Designing a nanobody against ribosome-binding factor A

A phenylalanine juts from a strand of Bacteroidota ribosome-binding factor A, forming a greasy patch with a nearby methionine and proline. Beside it runs a polar helix. Here we follow swaps in a nanobody directed at this surface, comparing each variant with the incumbent, the best design so far. All structures and binding changes are computational predictions, not observations.

Target: MTTTRQHKVSRLLQKELGDYFQRQGSALTGGKMITVTVVRISPDLGVAKVYLSVFPGENAKEAVQAISDKAGLVRSELGNKLRNQLRHIPEFAFFLDDSLDYIDRIEDLLKDE

Starting nanobody: QVQLVESGGGVVQPGRSLRLSCAASGFTSGILIMGWYRQAPGKQRELVASISSRSGGTNYADSVKGRFTISRDNSKNTMYLQMNSLKPEDTAVYYCATNARRESGYGVYGHWGQGTQVTVSS

Co-folded model of the target and the binder:
Amino acid sequence: MTTTRQHKVSRLLQKELGDYFQRQGSALTGGKMITVTVVRISPDLGVAKVYLSVFPGENAKEAVQAISDKAGLVRSELGNKLRNQLRHIPEFAFFLDDSLDYIDRIEDLLKDE
Amino acid sequence: QVQLVESGGGVVQPGRSLRLSCAASGFTSGILIMGWYRQAPGKQRELVASISSRSGGTNYADSVKGRFTISRDNSKNTMYLQMNSLKPEDTAVYYCATNARRESGYGVYGHWGQGTQVTVSS
């Protein structure tokens, strides 16, 4: 069960990481538009799984890897900005959002049944 | 049904200005980021500027900072690129691009417009 606090932190992180990647995503990835599609946070608020959409999609896995290589920098910058809103900023794990497209395709097939 | 239509391209002298427009239609679940890419002959396309639909936050390529301004009119679902102090190096086809959320709420799709030519020459 996702708690009210998990929802609030996930929404805050989705907003703040979204803004961050709008400003920094192109520089980190050599010209890609990076969108945060969903943030899933652990119950203890220690880890946030951050799913990224990459456009254009060519070499999207390399783009997510480039962001992952900088995860500590991203966490530090978010922690500095959010120090008055969060007692502890979670560790970030970044994933390419191709599994959400797969989930959509499966849901579409199930609707036809 | 989803369309991105660019306008405002043309031929201008160095130092002059142009304003590009990108009208977006058919996006039922909302656009997350809009941006401009450009592609010069024989070159790979590059991101020029982007704007977040929610925050209005902007990003610019170093080569255009201080000269180009991206903006959006949410009431018209239209994005603009004001290009000042144009240089011959800015000559390219300019493409509007979006990342938009699917109606289902899962997944994000990118779209390209068809492009508008900007030529900066003496």

Numbering runs sequentially along each chain and follows no antibody scheme. At the start, the binder's framework residues Tyr37 and Trp112 sit at the patch formed by target Met33, Phe55 and Pro56. Its CDR1 and CDR3 loops meet the strands, and CDR2 meets the helix.

Q: The first variant has asparagine in place of Gly35 in CDR1 and leucine in place of Arg54 in CDR2. The old residues graze target Met33 and Gln14, respectively. Is this a gain, a loss or neutral for binding?

A: A predicted loss. No reliable pose emerges, so contacts cannot tell us which swap is responsible.

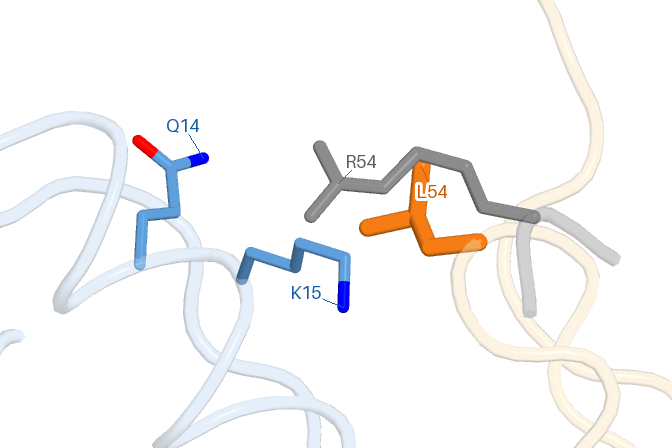
Leucine (orange) in place of Arg54 (gray), overlaid on the incumbent's pose near target Gln14 and Lys15 (blue). Here and below, any dashes link polar atoms that lie close in one sampled model; the text goes by what most predictions agree on, which may be fewer bonds.

Q: Isoleucine replaces Leu32, which rests on target Thr35 from CDR1, and leucine replaces Arg102, which brushes target Asp101 from CDR3. Does this improve binding, or is it a liability?

A: It's a predicted liability. The model cannot place this variant with confidence, and the cause stays open.

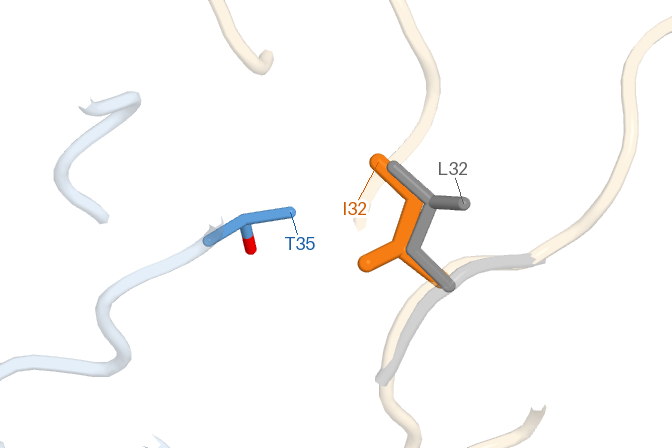
Isoleucine in place of Leu32, overlaid on the incumbent's pose near target Thr35.

Q: Take threonine in place of Gly35 and, in CDR3, asparagine for Thr98 and phenylalanine for Tyr106. Gly35 and Thr98 skim target Met33, Thr98 also skims Phe55, and Tyr106 has no lasting partner. Does this hurt or help?

A: It hurts in the prediction. There is no dependable pose to explain why.

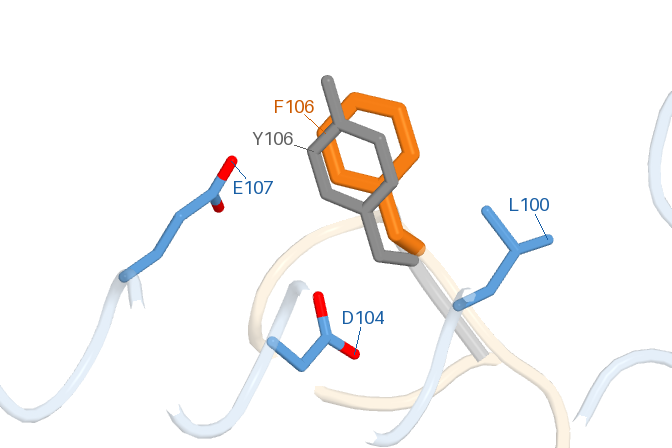
Phenylalanine in place of Tyr106, overlaid on the incumbent's pose near target Leu100, Asp104 and Glu107.

Q: Tyrosine replaces Ser50, which hydrogen-bonds to target Gln22 from CDR2, and serine replaces Arg102, near target Asp101. Gain, loss or neutral?

A: A computed loss, with the pose uncertain. A ring may be too bulky for the serine's space, though the second swap could also matter.

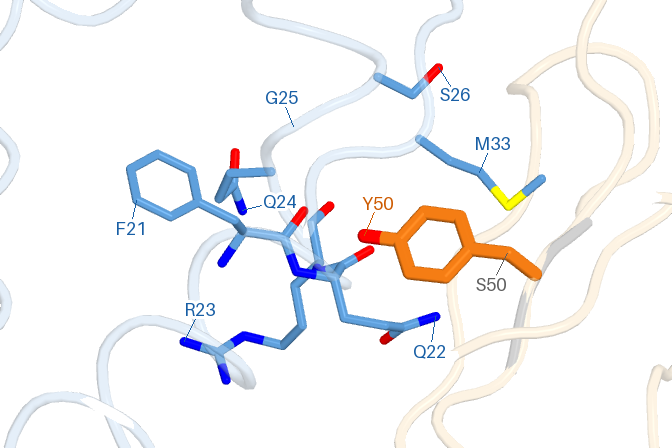
Tyrosine in place of Ser50, overlaid on the incumbent's pose near target Gln22, Ser26 and Met33.

Q: Alanine replaces Ile33, which lies against target Met33 from CDR1. Glycine replaces Asn99 in CDR3, which hydrogen-bonds to target Thr35 and leans on Phe55. Improvement or liability?

A: A predicted liability, without a trustworthy pose. Both swaps trim side chains that touch the target, so their effects are entangled.

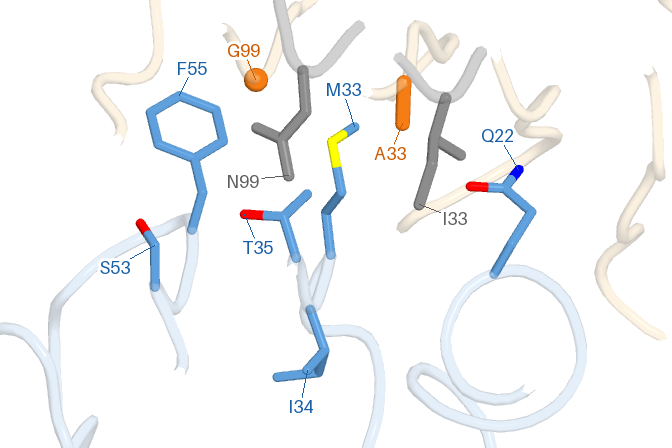
Alanine in place of Ile33 and glycine in place of Asn99, with target Met33, Thr35 and Phe55.

Q: Now Ile33, against target Met33, becomes glycine, and Asn99, against target Thr35 and Phe55, becomes arginine. Tyrosine replaces Gly57 in CDR2, which has a backbone hydrogen bond to target Gln22. Does this hurt or help?

A: It is predicted to hurt, and no convincing pose forms. Arginine may fit poorly against the strands, but nothing isolates it.

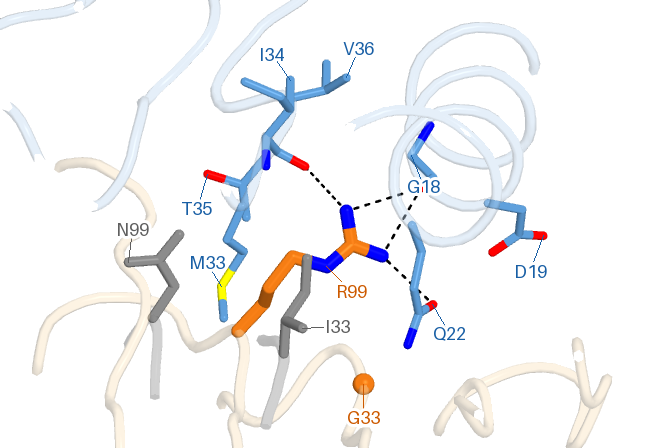
Arginine in place of Asn99 and glycine in place of Ile33, with target Gln22, Met33 and Thr35.

Q: Glutamate replaces Asn99, the partner of target Thr35 and Phe55, and glycine replaces Arg102, beside target Asp101. Gain, loss or neutral?

A: A modelled loss, with no firm pose. Burying a charge beside an aromatic ring could be costly, although every variant that replaces Arg102 also falls behind.

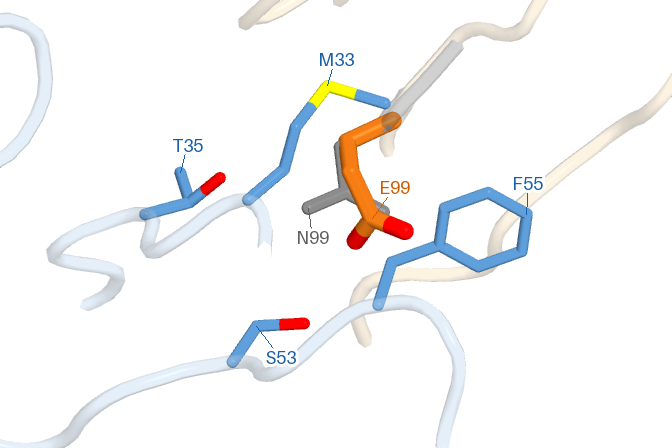
Glutamate in place of Asn99, overlaid on the incumbent's pose near target Thr35, Ser53 and Phe55.

Q: Leucine replaces Ile33, on target Met33. In CDR2, tryptophan replaces Arg54 and leucine replaces Thr58, which graze target Gln14 and Gln22, respectively. Does this improve binding, or is it a liability?

A: It's a liability in the model, unexplained for want of a credible pose. The starting design remains the incumbent.

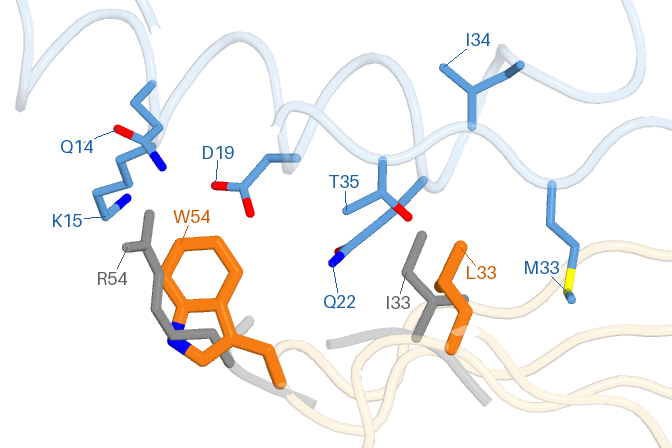
Leucine in place of Ile33 and tryptophan in place of Arg54, with target Gln14, Lys15 and Met33.

Q: Take alanine in place of Ile33, which touches target Met33, and isoleucine in place of Gly57, whose backbone bonds to target Gln22. Does this hurt or help?

A: It helps greatly in the prediction, and both swaps enter the incumbent. Ile57 keeps the backbone bond and lies across target Asp19, Gln22 and Arg23, whose carbon stems plausibly suit a hydrophobic partner. Ala33 only skims target Gln22 and Thr35. Meanwhile, binder Ser50 reaches target Met33, and binder Asn59 bonds to the backbone of target Arg23. The added helix coverage is a likely reason, but neither swap is tested alone.

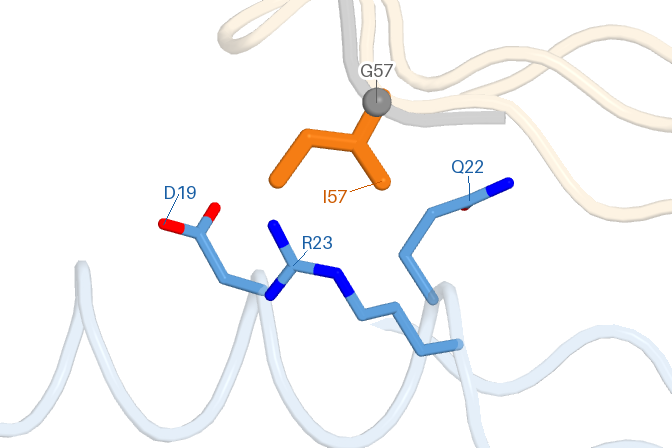
Isoleucine in place of Gly57, with target Asp19, Gln22 and Arg23.

Q: In CDR3, glutamine replaces Asn99, tryptophan replaces Tyr106 and proline replaces Tyr109. In this incumbent, Asn99 bonds to target Thr35 and Ser53 and touches Phe55, Tyr106 rests on target Ile103, and Tyr109 has no stable contact. Gain, loss or neutral?

A: A predicted gain, and all three carry forward. Gln99 hydrogen-bonds to the backbones of target Met33 and Ser53 and to the Ser53 side chain, while nestling against Met33, Thr35 and Phe55. Trp106 meets target Tyr102 and Arg105, Pro109 stays unengaged, and binder Val108 adds a backbone bond to target Ser53. Glutamine's extra carbon may bring its amide within reach of the strands, though the credit belongs to the trio.

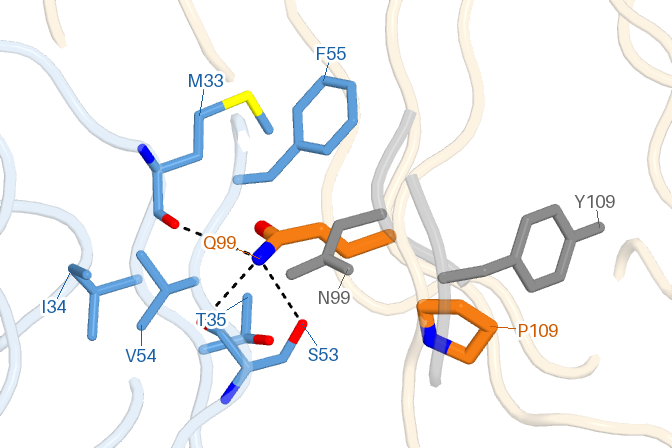
Glutamine in place of Asn99 and proline in place of Tyr109, with target Met33, Ser53 and Phe55.

Q: Also in CDR3, tyrosine replaces Arg101, which bonds to the backbone of target Thr37. Alanine replaces Val108, which touches target Thr37 and Ser53 and has that backbone bond. Improvement or liability?

A: It improves predicted binding and becomes the incumbent. Tyr101 keeps the bond to target Thr37, lies against that residue and hydrogen-bonds to Gln14. Ala108 makes backbone bonds to target Ser53 and Asp97, and binder Arg54 settles on target Lys15. Perhaps the ring bridges strand and helix while the smaller alanine lets the loop draw closer.

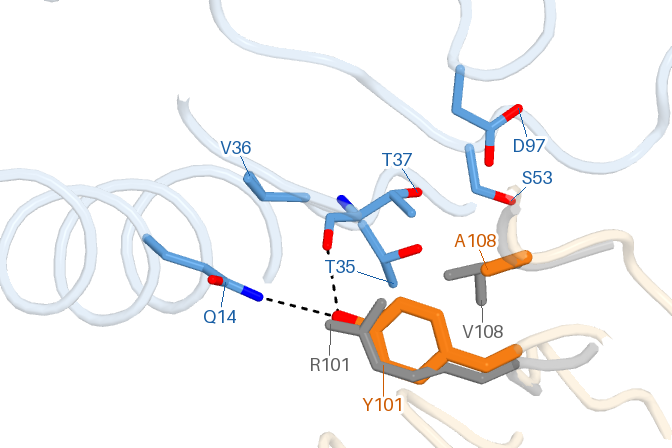
Alanine in place of Val108 and tyrosine in place of Arg101, with target Gln14, Thr37, Ser53 and Asp97.

Q: Histidine replaces Gly35, which grazes target Met33, and proline replaces Ser55, which hydrogen-bonds to target Asp19 from CDR2. Does this hurt or help?

A: It hurts badly in the model, leaving no reliable pose. Proline cannot donate serine's hydrogen bond, and histidine may crowd the glycine's space.

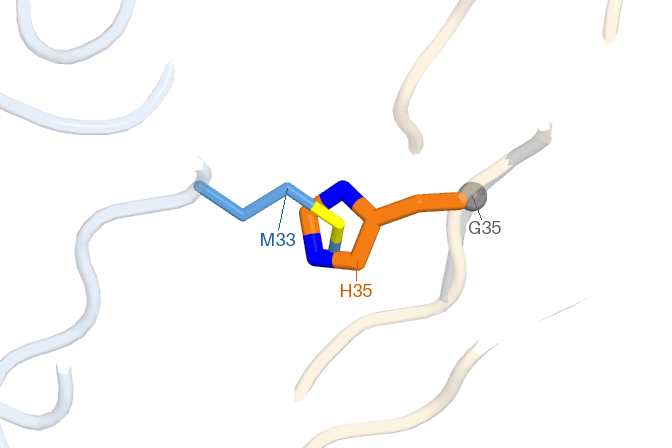
Histidine in place of Gly35, overlaid on the incumbent's pose near target Met33.

Q: Threonine replaces Gln99, which bonds to target Met33 and Ser53. Phenylalanine replaces Trp106, which in this incumbent rests on target Val38, Tyr51 and Asp97. Gain, loss or neutral?

A: A predicted loss. Thr99 retains only the contact with target Phe55, and Phe106 moves to target Arg105. Both seem too short to do their predecessors' work.

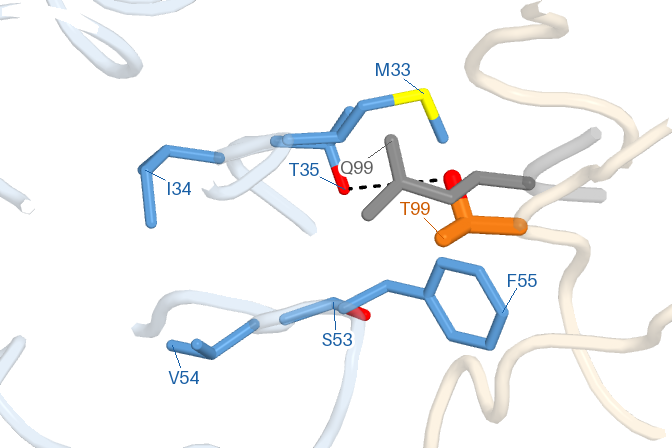
Threonine in place of Gln99, with target Met33, Ser53 and Phe55.

Q: Glycine replaces Arg54, on target Lys15; tyrosine replaces Trp106, on target Val38, Tyr51 and Asp97; and valine replaces Ala108, bonded to target Ser53 and Asp97. Improvement or liability?

A: A large predicted liability. Gly54 and Tyr106 hold no lasting contacts. Val108 touches target Thr37 and Ser53 and keeps the Ser53 bond, but lacks the one to Asp97. Binder Ser50 and Tyr101 also lose their packing against target Met33 and Thr37, suggesting that the whole interface loosens.

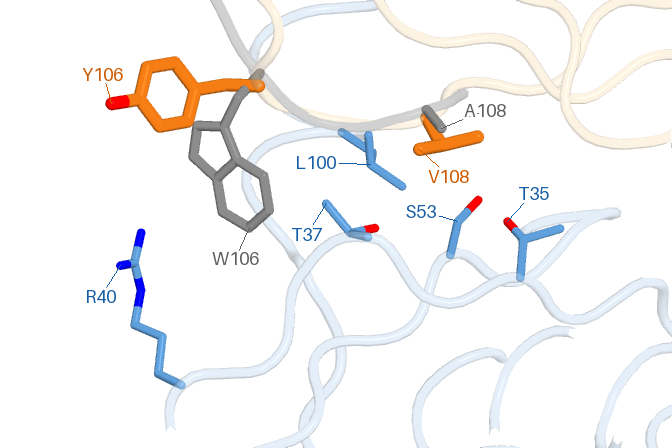
Valine in place of Ala108 and tyrosine in place of Trp106, with the incumbent overlaid on the new pose near target Thr37, Arg40 and Ser53.

Q: Glutamine replaces Ser50, which bonds to target Gln22 and touches Met33. Asparagine replaces Gly110, which skims target Phe55 from CDR3. Does this hurt or help?

A: It is predicted to hurt severely, and the pose is unresolved. Both swaps enlarge small residues, so crowding is plausible, as with tyrosine at position 50.

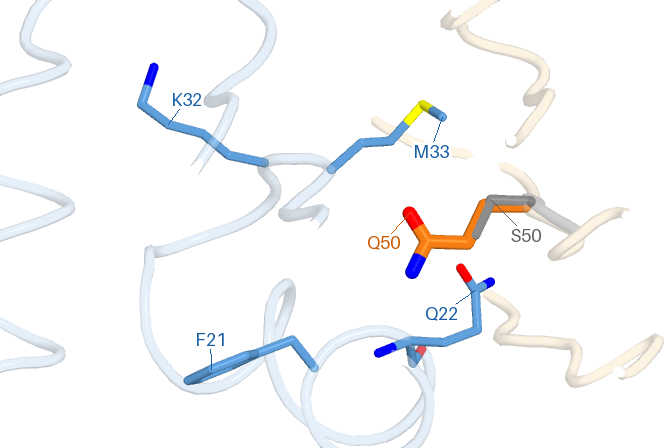
Glutamine in place of Ser50, overlaid on the incumbent's pose near target Gln22 and Met33.

Q: Glycine replaces Gln99, bonded to target Met33 and Ser53, and valine replaces Ala108, bonded to target Ser53 and Asp97. Gain, loss or neutral?

A: A large computed loss. The pose shifts, Gly99 merely brushes target Met33 and Phe55, and Val108 has no steady partner. Binder Arg54 leaves target Lys15, and binder Tyr101 loses both hydrogen bonds. Together, Gln99 and Ala108 appear to hold the nanobody in register.

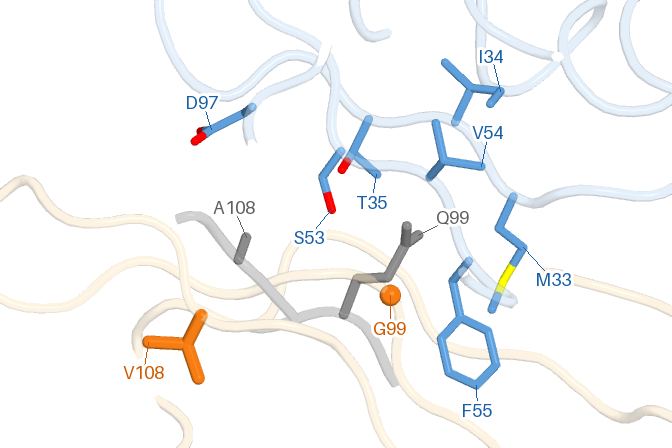
Glycine in place of Gln99 and valine in place of Ala108, with target Met33, Ser53, Phe55 and Asp97.

Q: Tyrosine replaces Gly35, near target Met33. Valines replace Tyr101, bonded to target Gln14 and Thr37, and Ala108, bonded to target Ser53 and Asp97. Does this improve binding, or is it a liability?

A: It's a major predicted liability, with no dependable pose. Every variant that enlarges Gly35 or restores Val108 falls behind, hinting at limited room, though other swaps always accompany them.

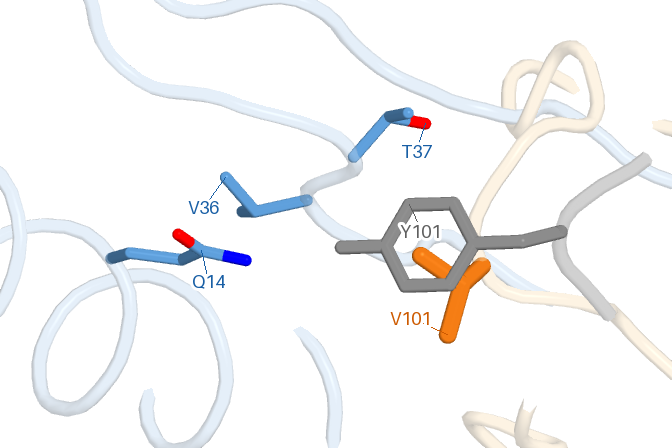
Valine in place of Tyr101, overlaid on the incumbent's pose near target Gln14, Val36 and Thr37.

The best design overall carries Ala33, Ile57, Gln99, Tyr101, Trp106, Ala108 and Pro109. It has a confidently modelled interface and is predicted to bind far better than the start.

Final nanobody: QVQLVESGGGVVQPGRSLRLSCAASGFTSGILAMGWYRQAPGKQRELVASISSRSGITNYADSVKGRFTISRDNSKNTMYLQMNSLKPEDTAVYYCATQAYRESGWGAPGHWGQGTQVTVSS

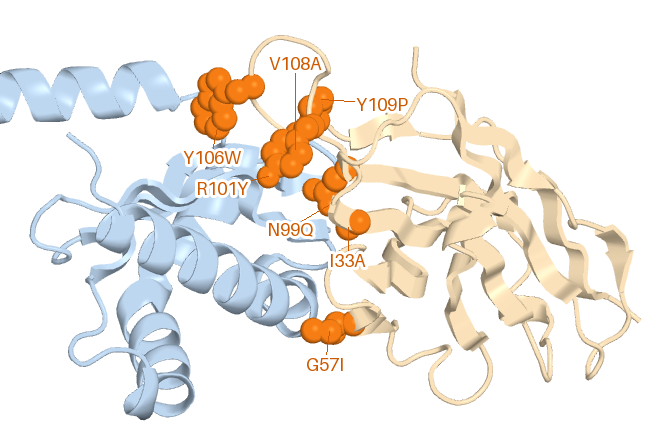
The final complex, with the target pale blue, the binder pale orange and the changed side chains as orange spheres.

On the target's strands, the predictions favor a binder that covers Met33 and Phe55 with aromatic Tyr37 and Trp112, supported by Leu47 and Ala97. In CDR3 they favor glutamine at 99 to reach the target backbone, tyrosine at 101 to span target Thr37 and Gln14, tryptophan at 106 for broad packing, and a small alanine at 108 that bonds through its backbone.

Along the target's helix, they favor hydrophobic isoleucine at binder position 57, small hydrogen-bonding serines at 50 and 55 facing target Gln22 and Asp19, and a long arginine at 54 against target Lys15. They discourage bulk at binder positions 35, 50 and 108, shorter or charged residues at 99, and smaller rings at 106. Because every variant combines swaps, each of these preferences is an inference.